Scientist: This site on a peptidase M14 domain-containing protein from Clostridia is largely aromatic and aliphatic, with charged and polar groups around it. How does a 63-residue minibinder cover the oily part without stranding the rest?

The target is: MRMLRRVNTKDIVPTNLNYTYELMQTNIKALRKRYSFLNIGNMGKSVLGKDIPYVKIGNGNKEVIYSGGIHASEWITSLLMMKFVENFCKSVVNNFNIYGQSARNIFNQASIYVVPMVNPDGVDLVTGAIKSNTKEYESAKKIANNYSKISFPNGWKANINGVDFKNFQPFCKVL

The starting binder is: MIEKEFEKAVSIIMYLFAEYIEYGLNKEVIKKKVKKLLKYLDNEEFKKALIEFVDSESFSSSR

Here is the predicted structure of the unmutated complex.
């Protein structure tokens, strides 16, 4: 089902903050509440046990997958993905065109799977959401120390492009 | 303003998505279009983010 009436409310996804996992989860919940046509799912769990949510937009047969927050230092791409979700939803509700195509037609032609934060552990380490005096921080530091090519925390990266680091392959399980 | 620069980056993503749906462009064509559009951004982190977005893995079982 699609929201067809105009929504005159302020934006959910902020653009002036470090985009942490907690903030992303809050924004996903708010977006799902405002836009009931969104489907929320779970890709699995990070090394530190965080759920890795995805957002599905659309009912169509053309499948598109967009990901953000793959590398810890790249939390801004998580923010871009979340804002893309919000702007697309607004376009569907208000029946706007996206560069010559109706957003509602796109909604019916495509299914967009957005994984906003593939590496929530890394993002929270780099943004400071995981504090240096916590067990989570020390656990991540031990994992990084076993991986001699990664500086910590700024170099903490999930390698999802096929480099086989045994300690990091279960880190970002994308299904 | 930083907020306006961010909105430009999001608009570029939406444009590339619409082009993909309309024309079924492959990743290499999309990457070339992103490179041309980087001139509209001044912030290097937003440029890097846009490139990473285009390189995002498809939802697929081939991994």
């Amino acid at each position: 089902m699609r929201m067809l009436r105009r929504v005159n409310t302020k934006d959910i996804v902020p653009t002036n903050l470090n985009y942490t996992y907690e903030l992303m989860q809050t924004n996903i919940k708010a977006l799902r509440k405002r836009y009931s046509f969104l489907n929320i799912g779970n890709m699995g769990k990070s090394v530190l046990g965080k759920d890795i949510p995805y957002v599905k937009i659309g009912n169509g047969n053309k499948e598109v997958i967009y990901s953000g927050g793959i590398h810890a230092s790249e939390w801004i791409t998580s923010l871009l993905m979340m804002k893309f979700v919000e702007n697309f939803c607004k376009s569907v509700v208000n029946n706007f065109n996206i560069y010559g195509q109706s957003a509602r037609n796109i909604f019916n032609q495509a299914s967009i799977y957005v994984v906003p934060m593939v590496n929530p552990d890394g993002v929270d380490l780099v943004t400071g959401a995981i504090k240096s005096n916590t067990k989570e921080y020390e656990s991540a530091k031990k994992i990084a120390n076993n991986y001699s090519k990664i500086s910590f925390p700024n170099g903490w990266k999930a390698n999802i492009n096929g480099v086989d680091f045994k300690n990091f392959q279960p880190f970002c399980k994308v299904l | 303003m930083i907020e306006k620069e961010f909105e430009k980056a999001v608009s570029i993503i939406m444009y590339l998505f619409a082009e993909y749906i309309e024309y079924g462009l492959n990743k290499e064509v999309i990457k070339k279009k992103v490179k041309k559009l980087l001139k509209y951004l001044d912030n290097e982190e937003f440029k890097k983010a846009l490139i990473e977005f285009v390189d995002s893995e498809s939802f697929s079982s081939s991994r």

Colleague: It begins with its first helix against the target's Phe84 and Phe88, and its third near the target's Tyr66 and Met81. Structures and binding effects all come from a computer model, not from measurement. Each step swaps binder residues in the best design so far and is compared with it.

Scientist: Any binding benefit from histidine in place of Met14?

Colleague: None, it's a predicted liability. Met14 lies against the target's Phe84, Phe88 and Ile98, and with histidine the binder can't be placed reliably. A polar ring probably suits that greasy patch less than a flexible thioether.

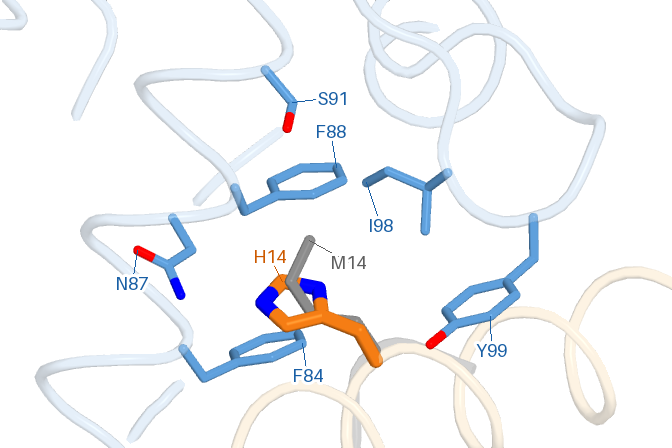
Histidine (orange) in place of binder Met14 (gray), near target Phe84, Phe88 and Ile98 (blue). The close-ups each come from a single predicted structure, whose polar contacts are dashed; the description keeps to bonds found in a majority of the models.

Scientist: Does tyrosine in place of Phe53 favour binding or disfavour it?

Colleague: The model disfavours it. Phe53 meets the target's Tyr66 and Met81. The variant's pose is uncertain, but the added hydroxyl may lack room or a partner.

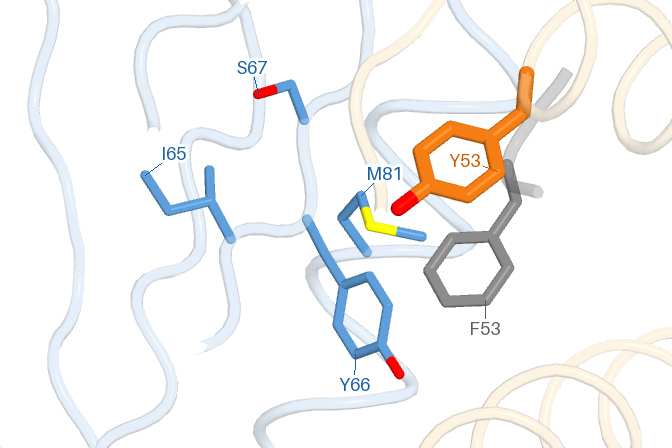
Tyrosine in place of binder Phe53, near target Tyr66 and Met81.

Scientist: Leucine in place of Glu52, with tyrosine in place of Arg63: good idea or bad?

Colleague: Neither, predicted binding holds steady. Leucine removes a like charge beside the target's Glu74, and tyrosine gives the binder's tail a contact with the target's Lys62. Both look helpful, so the contacts don't explain the tie. Neither stays.

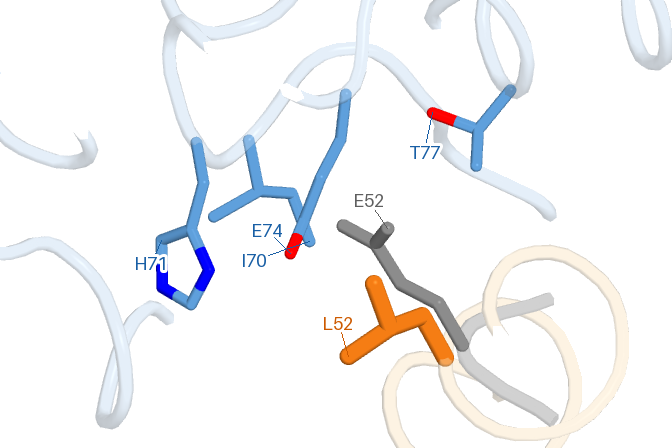
Leucine in place of binder Glu52, near target Glu74 and Thr77.

Scientist: Should arginine in place of both Ser11 and Glu57 increase affinity?

Colleague: No change is expected, so both are dropped. The originals only graze the target's Tyr99 and Ile65, respectively, and the new pose is too uncertain to interpret.

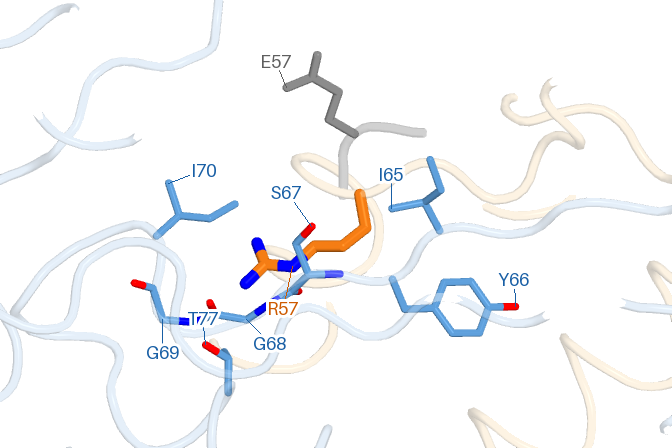
Arginine in place of binder Glu57, overlaid on the earlier pose near target Ile65 and Tyr66.

Scientist: What does tryptophan in place of Phe17 do to predicted binding?

Colleague: Decline. Phe17 sits in a hydrophobic pocket formed by the target's Val64, Tyr66, Phe84, Phe88, Ile106 and Ile112. No dependable pose emerges with tryptophan, whose double ring is probably too bulky.

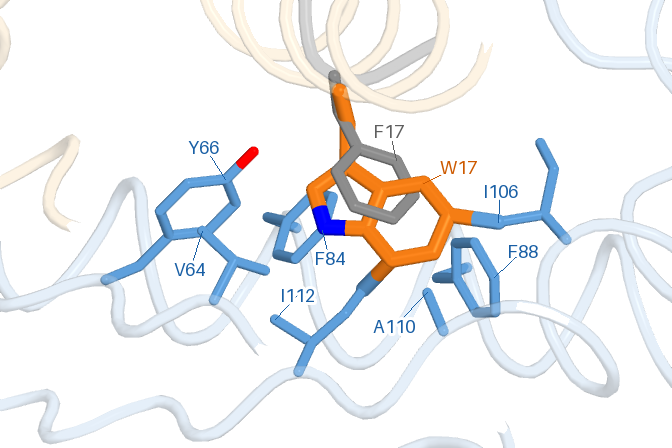
Tryptophan in place of binder Phe17, among target Tyr66, Phe84, Phe88 and Ile112.

Scientist: Does tryptophan in place of Ser11, with leucine in place of Ala18, compromise binding?

Colleague: No, the prediction matches the starting design, which we keep. Ser11 brushes the target's Tyr99, while Ala18 touches the target's Ile98 and makes a backbone hydrogen bond to its Gln101. Where the larger side chains settle is unclear.

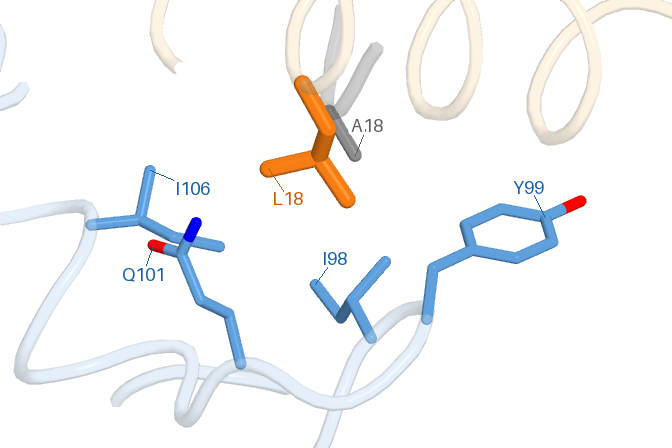
Leucine in place of binder Ala18, near target Ile98, Tyr99 and Gln101.

Scientist: Any benefit from leucine in place of Phe17?

Colleague: Yes, a large predicted benefit, and it becomes the best design so far. Leucine touches less of the pocket, retaining the target's Phe84, Ile106 and Ile112, while the binder's Val10 now reaches Phe84 too. Given the tryptophan result, I infer that a smaller hydrophobe lets the helix seat better.

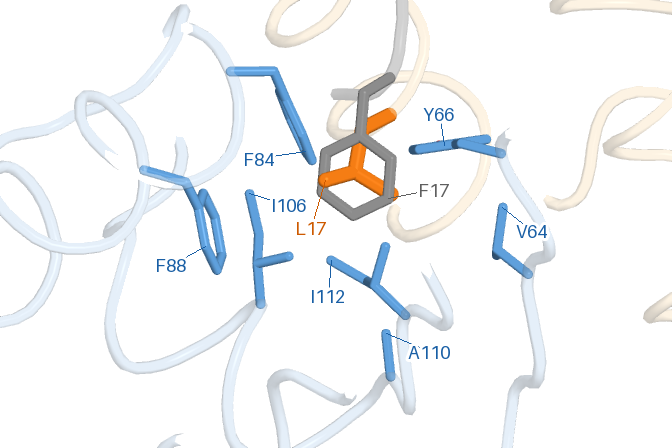
Leucine in place of binder Phe17, among target Phe84, Ile106 and Ile112.

Scientist: Does arginine in place of Ser62 favour binding?

Colleague: It seems neutral in the model, so serine stays. Ser62 has no lasting contact, whereas arginine forms a salt bridge with the target's Glu63 and touches its Leu175. An ion pair on a mobile tail may barely repay the cost of shedding water.

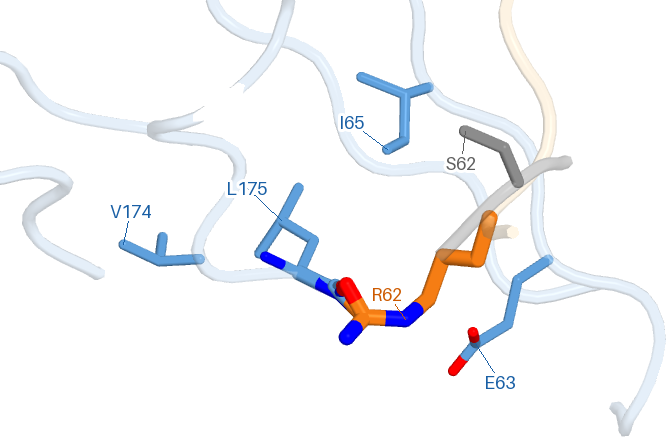
Arginine in place of binder Ser62, near target Glu63 and Leu175, with the old binder overlaid on the new pose.

Scientist: Good idea or bad: leucine in place of Ala18, with alanine in place of Ile21?

Colleague: Bad, predicted binding drops sharply. Leu18 reaches the target's Tyr99, Gln101 and Ile106, but the backbone hydrogen bond to Gln101 disappears. Ala21 keeps its backbone bond to the target's Lys62 while losing isoleucine's packing against Lys62, Gln109 and Ala110. Crowding at one position or a gap at the other could be responsible.

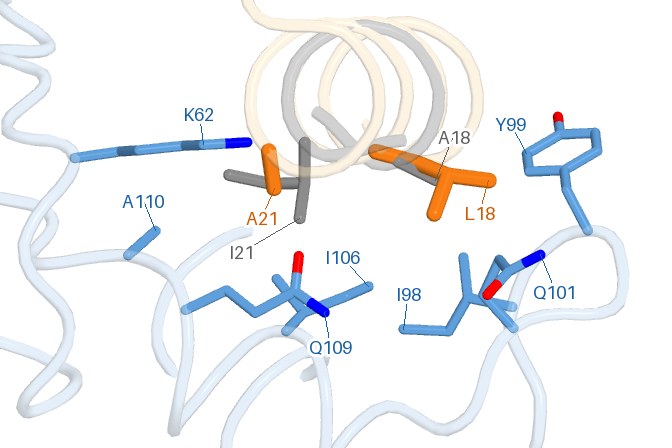
Leucine in place of binder Ala18 and alanine in place of Ile21, near target Lys62, Gln101 and Ile106.

Scientist: Is proline in place of Met14, with phenylalanine in place of Tyr15, expected to raise affinity?

Colleague: No, a large decrease is expected, with no trustworthy pose. Met14 spans the target's Phe84, Asn87, Phe88 and Ile98, and Tyr15 rests against its Tyr99. I suspect proline, which shortens the side chain and disrupts helical hydrogen bonding, though the swaps aren't separated.

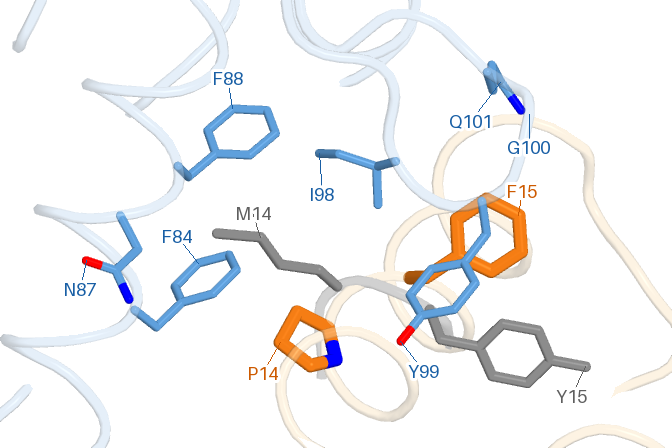
Proline in place of binder Met14 and phenylalanine in place of Tyr15, overlaid on the earlier pose near target Phe84 and Tyr99.

Scientist: A verdict on the predicted effect of threonine in place of Ile21?

Colleague: None. Threonine preserves the backbone bond to the target's Lys62 and the contact with its Gln109, trading packing against Lys62 and Ala110 for the target's Ile106. A smaller branched residue apparently suffices at this partly polar edge, but isoleucine stays.

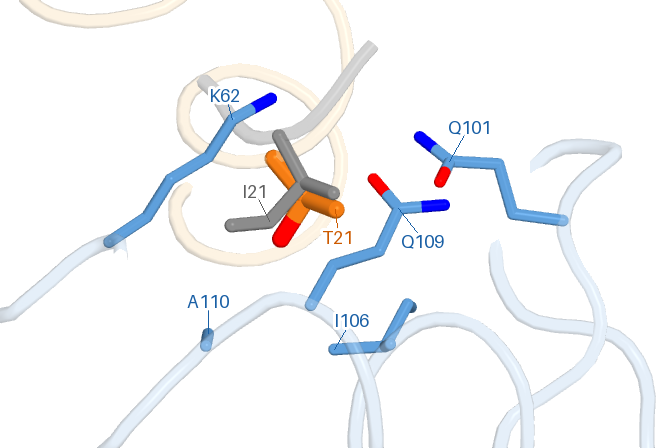
Threonine in place of binder Ile21, near target Lys62, Ile106 and Gln109.

Scientist: Does valine in place of Tyr20, with arginine in place of Phe53, compromise binding?

Colleague: Yes, severely, by prediction. Valine loses tyrosine's contact with the target's Val64. Arginine hydrogen-bonds to the backbone of the target's Ser67 and still touches its Met81, but leaves its Tyr66. Lost packing and a charge in oily surroundings could both contribute.

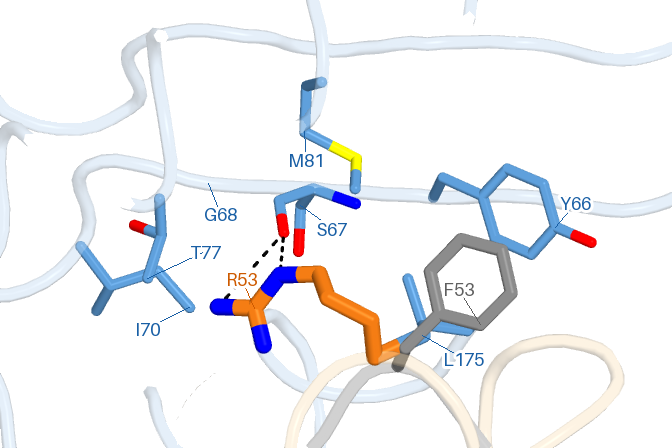
Arginine in place of binder Phe53, near target Tyr66, Ser67 and Met81.

Scientist: Any benefit from arginine in place of both Glu3 and Ala49?

Colleague: None, the pair is a predicted liability. Glu3 skims the target's Thr15, whereas Arg3 forms a salt bridge with its Asp11. Ala49 lies close to the target's Thr77 and Leu80, whereas Arg49 only brushes its Glu74. Perhaps the long side chain doesn't fit there, outweighing the new bridge.

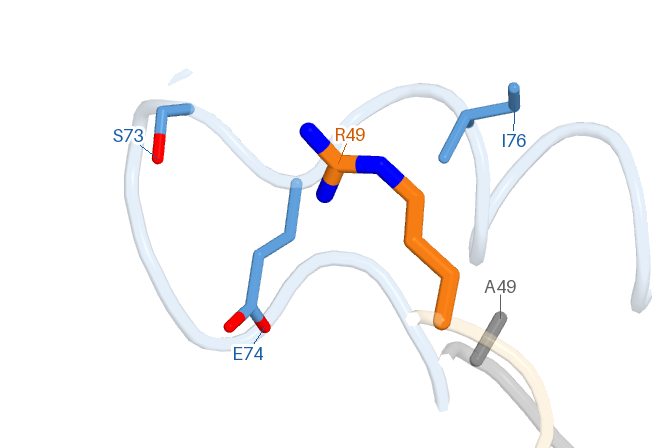
Arginine in place of binder Ala49, near target Glu74 and Ile76, with the old binder overlaid on the new pose.

Scientist: Does isoleucine in place of Phe53, with leucine in place of Glu57, favour binding or disfavour it?

Colleague: The model strongly favours it, making this the best design so far. Ile53 keeps the target's Met81 and adds its Thr77 and Leu80. Leu57 takes over the target's Tyr66 from Phe53, where glutamate only grazed its Ile65. The binder's Ser56 and Ser58 also gain hydrogen bonds to the target's backbone at Ser67 and Ile65. Two aliphatic groups may cover this surface better than one ring, but the credit belongs to the pair.

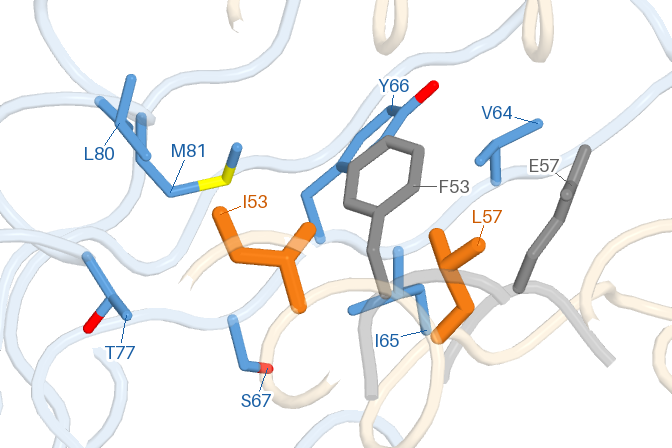
Isoleucine in place of binder Phe53 and leucine in place of Glu57, near target Tyr66, Thr77, Leu80 and Met81.

Scientist: On this new background, is arginine in place of Ser62 a good idea or bad?

Colleague: Neither, computed binding holds steady. Where serine had no stable partner, arginine again pairs with the target's Glu63, and its backbone bonds to the target's Asn61. These peripheral contacts seem to add little, so serine remains.

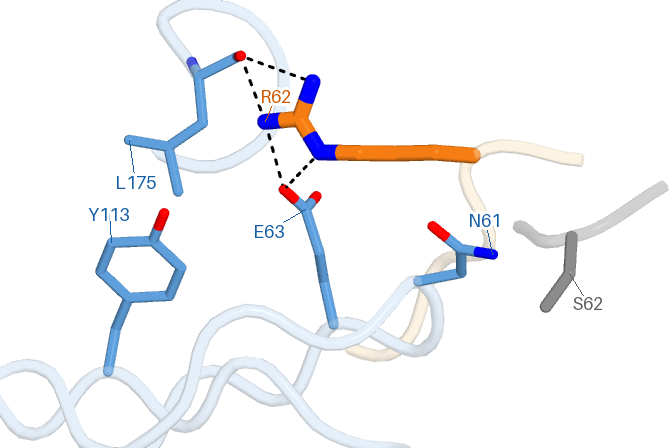
Arginine in place of binder Ser62, near target Asn61 and Glu63, with the old binder overlaid on the new pose.

Scientist: Should alanine in place of Val10, with methionine in place of Glu22, increase affinity?

Colleague: No, a decrease is expected. Valine nestles against the target's Lys83, Phe84 and Asn87, while alanine hardly reaches that surface. Methionine retains glutamate's contact with the target's Gln101 and adds its Ile106, though the binder's Ala18 loses its backbone bond to Gln101. The gap at position 10 is a plausible cause, but isn't isolated.

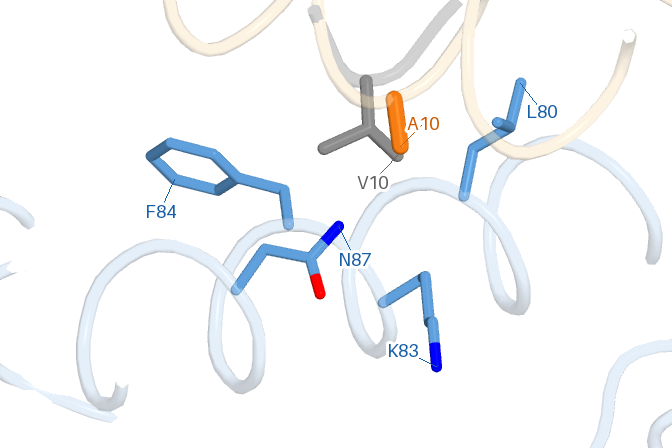
Alanine in place of binder Val10, near target Lys83, Phe84 and Asn87.

Scientist: The predicted consequence of alanine in place of Phe6, with phenylalanine in place of Glu22?

Colleague: Improvement, and both are carried forward. Ala6 keeps the target's Thr15 but gives up its Ile76, Leu79 and Leu80. Phe22 extends from the target's Gln101 to its Asn105 and Ile106. The binder's Glu7 gains a salt bridge to the target's Lys83 and a hydrogen bond to its Asn87, despite approaching its Asp11, while the binder's Ala18 loses its backbone bond. Less bulk at one end and more coverage at the other may settle the helix better.

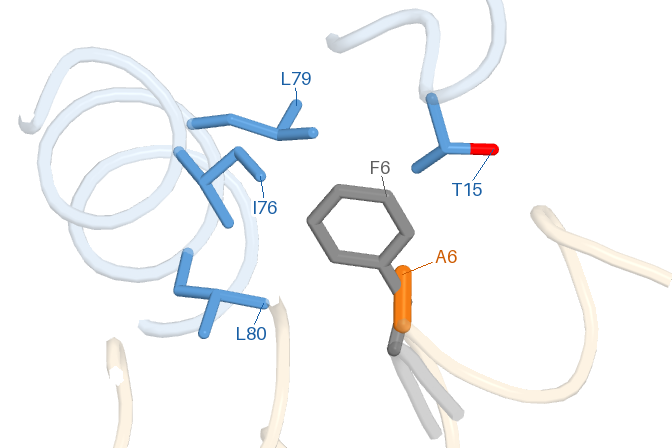
Alanine in place of binder Phe6, near target Thr15, Ile76, Leu79 and Leu80.

Scientist: Does valine in place of Glu3, with arginine in place of Val10, compromise binding?

Colleague: Yes, heavily in the model, and the pose becomes uncertain. Glu3 only skims the target's Thr15 and Asn16, so I suspect Arg10, which would put a long cation in valine's spot beside the target's Lys83 and Phe84.

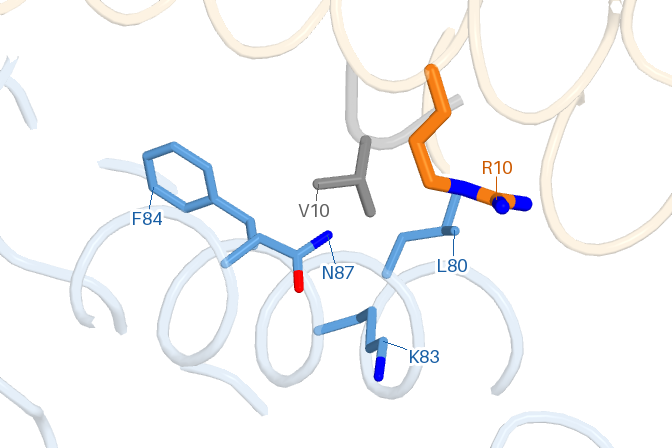
Arginine in place of binder Val10, overlaid on the earlier pose near target Lys83, Phe84 and Asn87.

Scientist: Any benefit from threonine in place of Ile2, with glutamine in place of Ala49?

Colleague: None, it's a major predicted liability. Either residue at position 2 just brushes the target's Thr15. Gln49 keeps alanine's contact with the target's Ile76 but loses its Thr77. The binder's Met1 gains contacts, yet its Glu7 loses the salt bridge and its Ala18 and Ile21 lose some packing. Extra bulk at 49 may shift the whole binder.

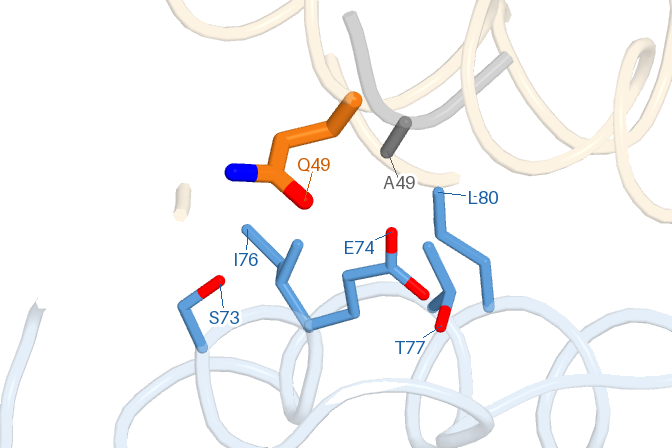
Glutamine in place of binder Ala49, near target Ile76 and Thr77.

Scientist: Which design comes out best overall?

Colleague: The one carrying Ala6, Leu17, Phe22, Ile53 and Leu57. It is predicted to bind far better than the start, with a confidently modelled interface.

Its sequence is: MIEKEAEKAVSIIMYLLAEYIFYGLNKEVIKKKVKKLLKYLDNEEFKKALIEIVDSLSFSSSR

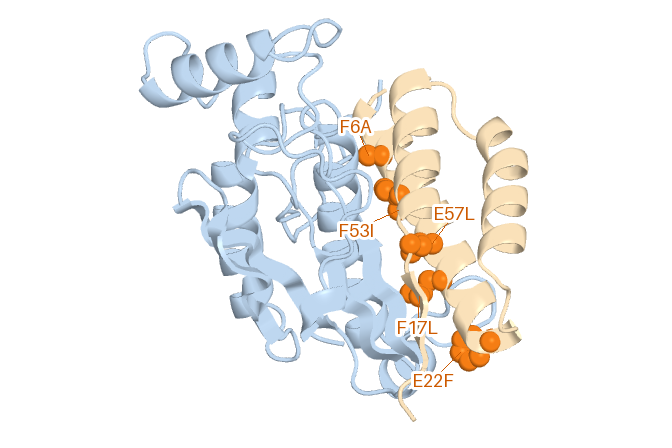
The final complex, with the target pale blue, the binder pale orange and the changed side chains as orange spheres.

Scientist: So what does this target want from a binder?

Colleague: The predictions favour hydrophobic side chains of the proper size. On the binder's first helix, Val10, Met14 and Leu17 surround the target's Phe84, with leucine preferred over aromatic rings at 17. Position 21 takes isoleucine or threonine, and Phe22 covers the target's Ile106, favoured together with a small Ala6. The binder's Ile53 and Leu57 jointly cover the target's Leu80, Met81 and Tyr66, and its tail pairs backbone to backbone with the target's strand at Glu63 and Ile65.

The predictions argue against histidine or proline at binder position 14, alanine or arginine at 10, tryptophan at 17, alanine at 21, long polar residues at 49, and tyrosine or arginine at 53, though many of those appear only in paired swaps. Adding a peripheral salt bridge brings no predicted gain by itself, so the fit of the core comes first.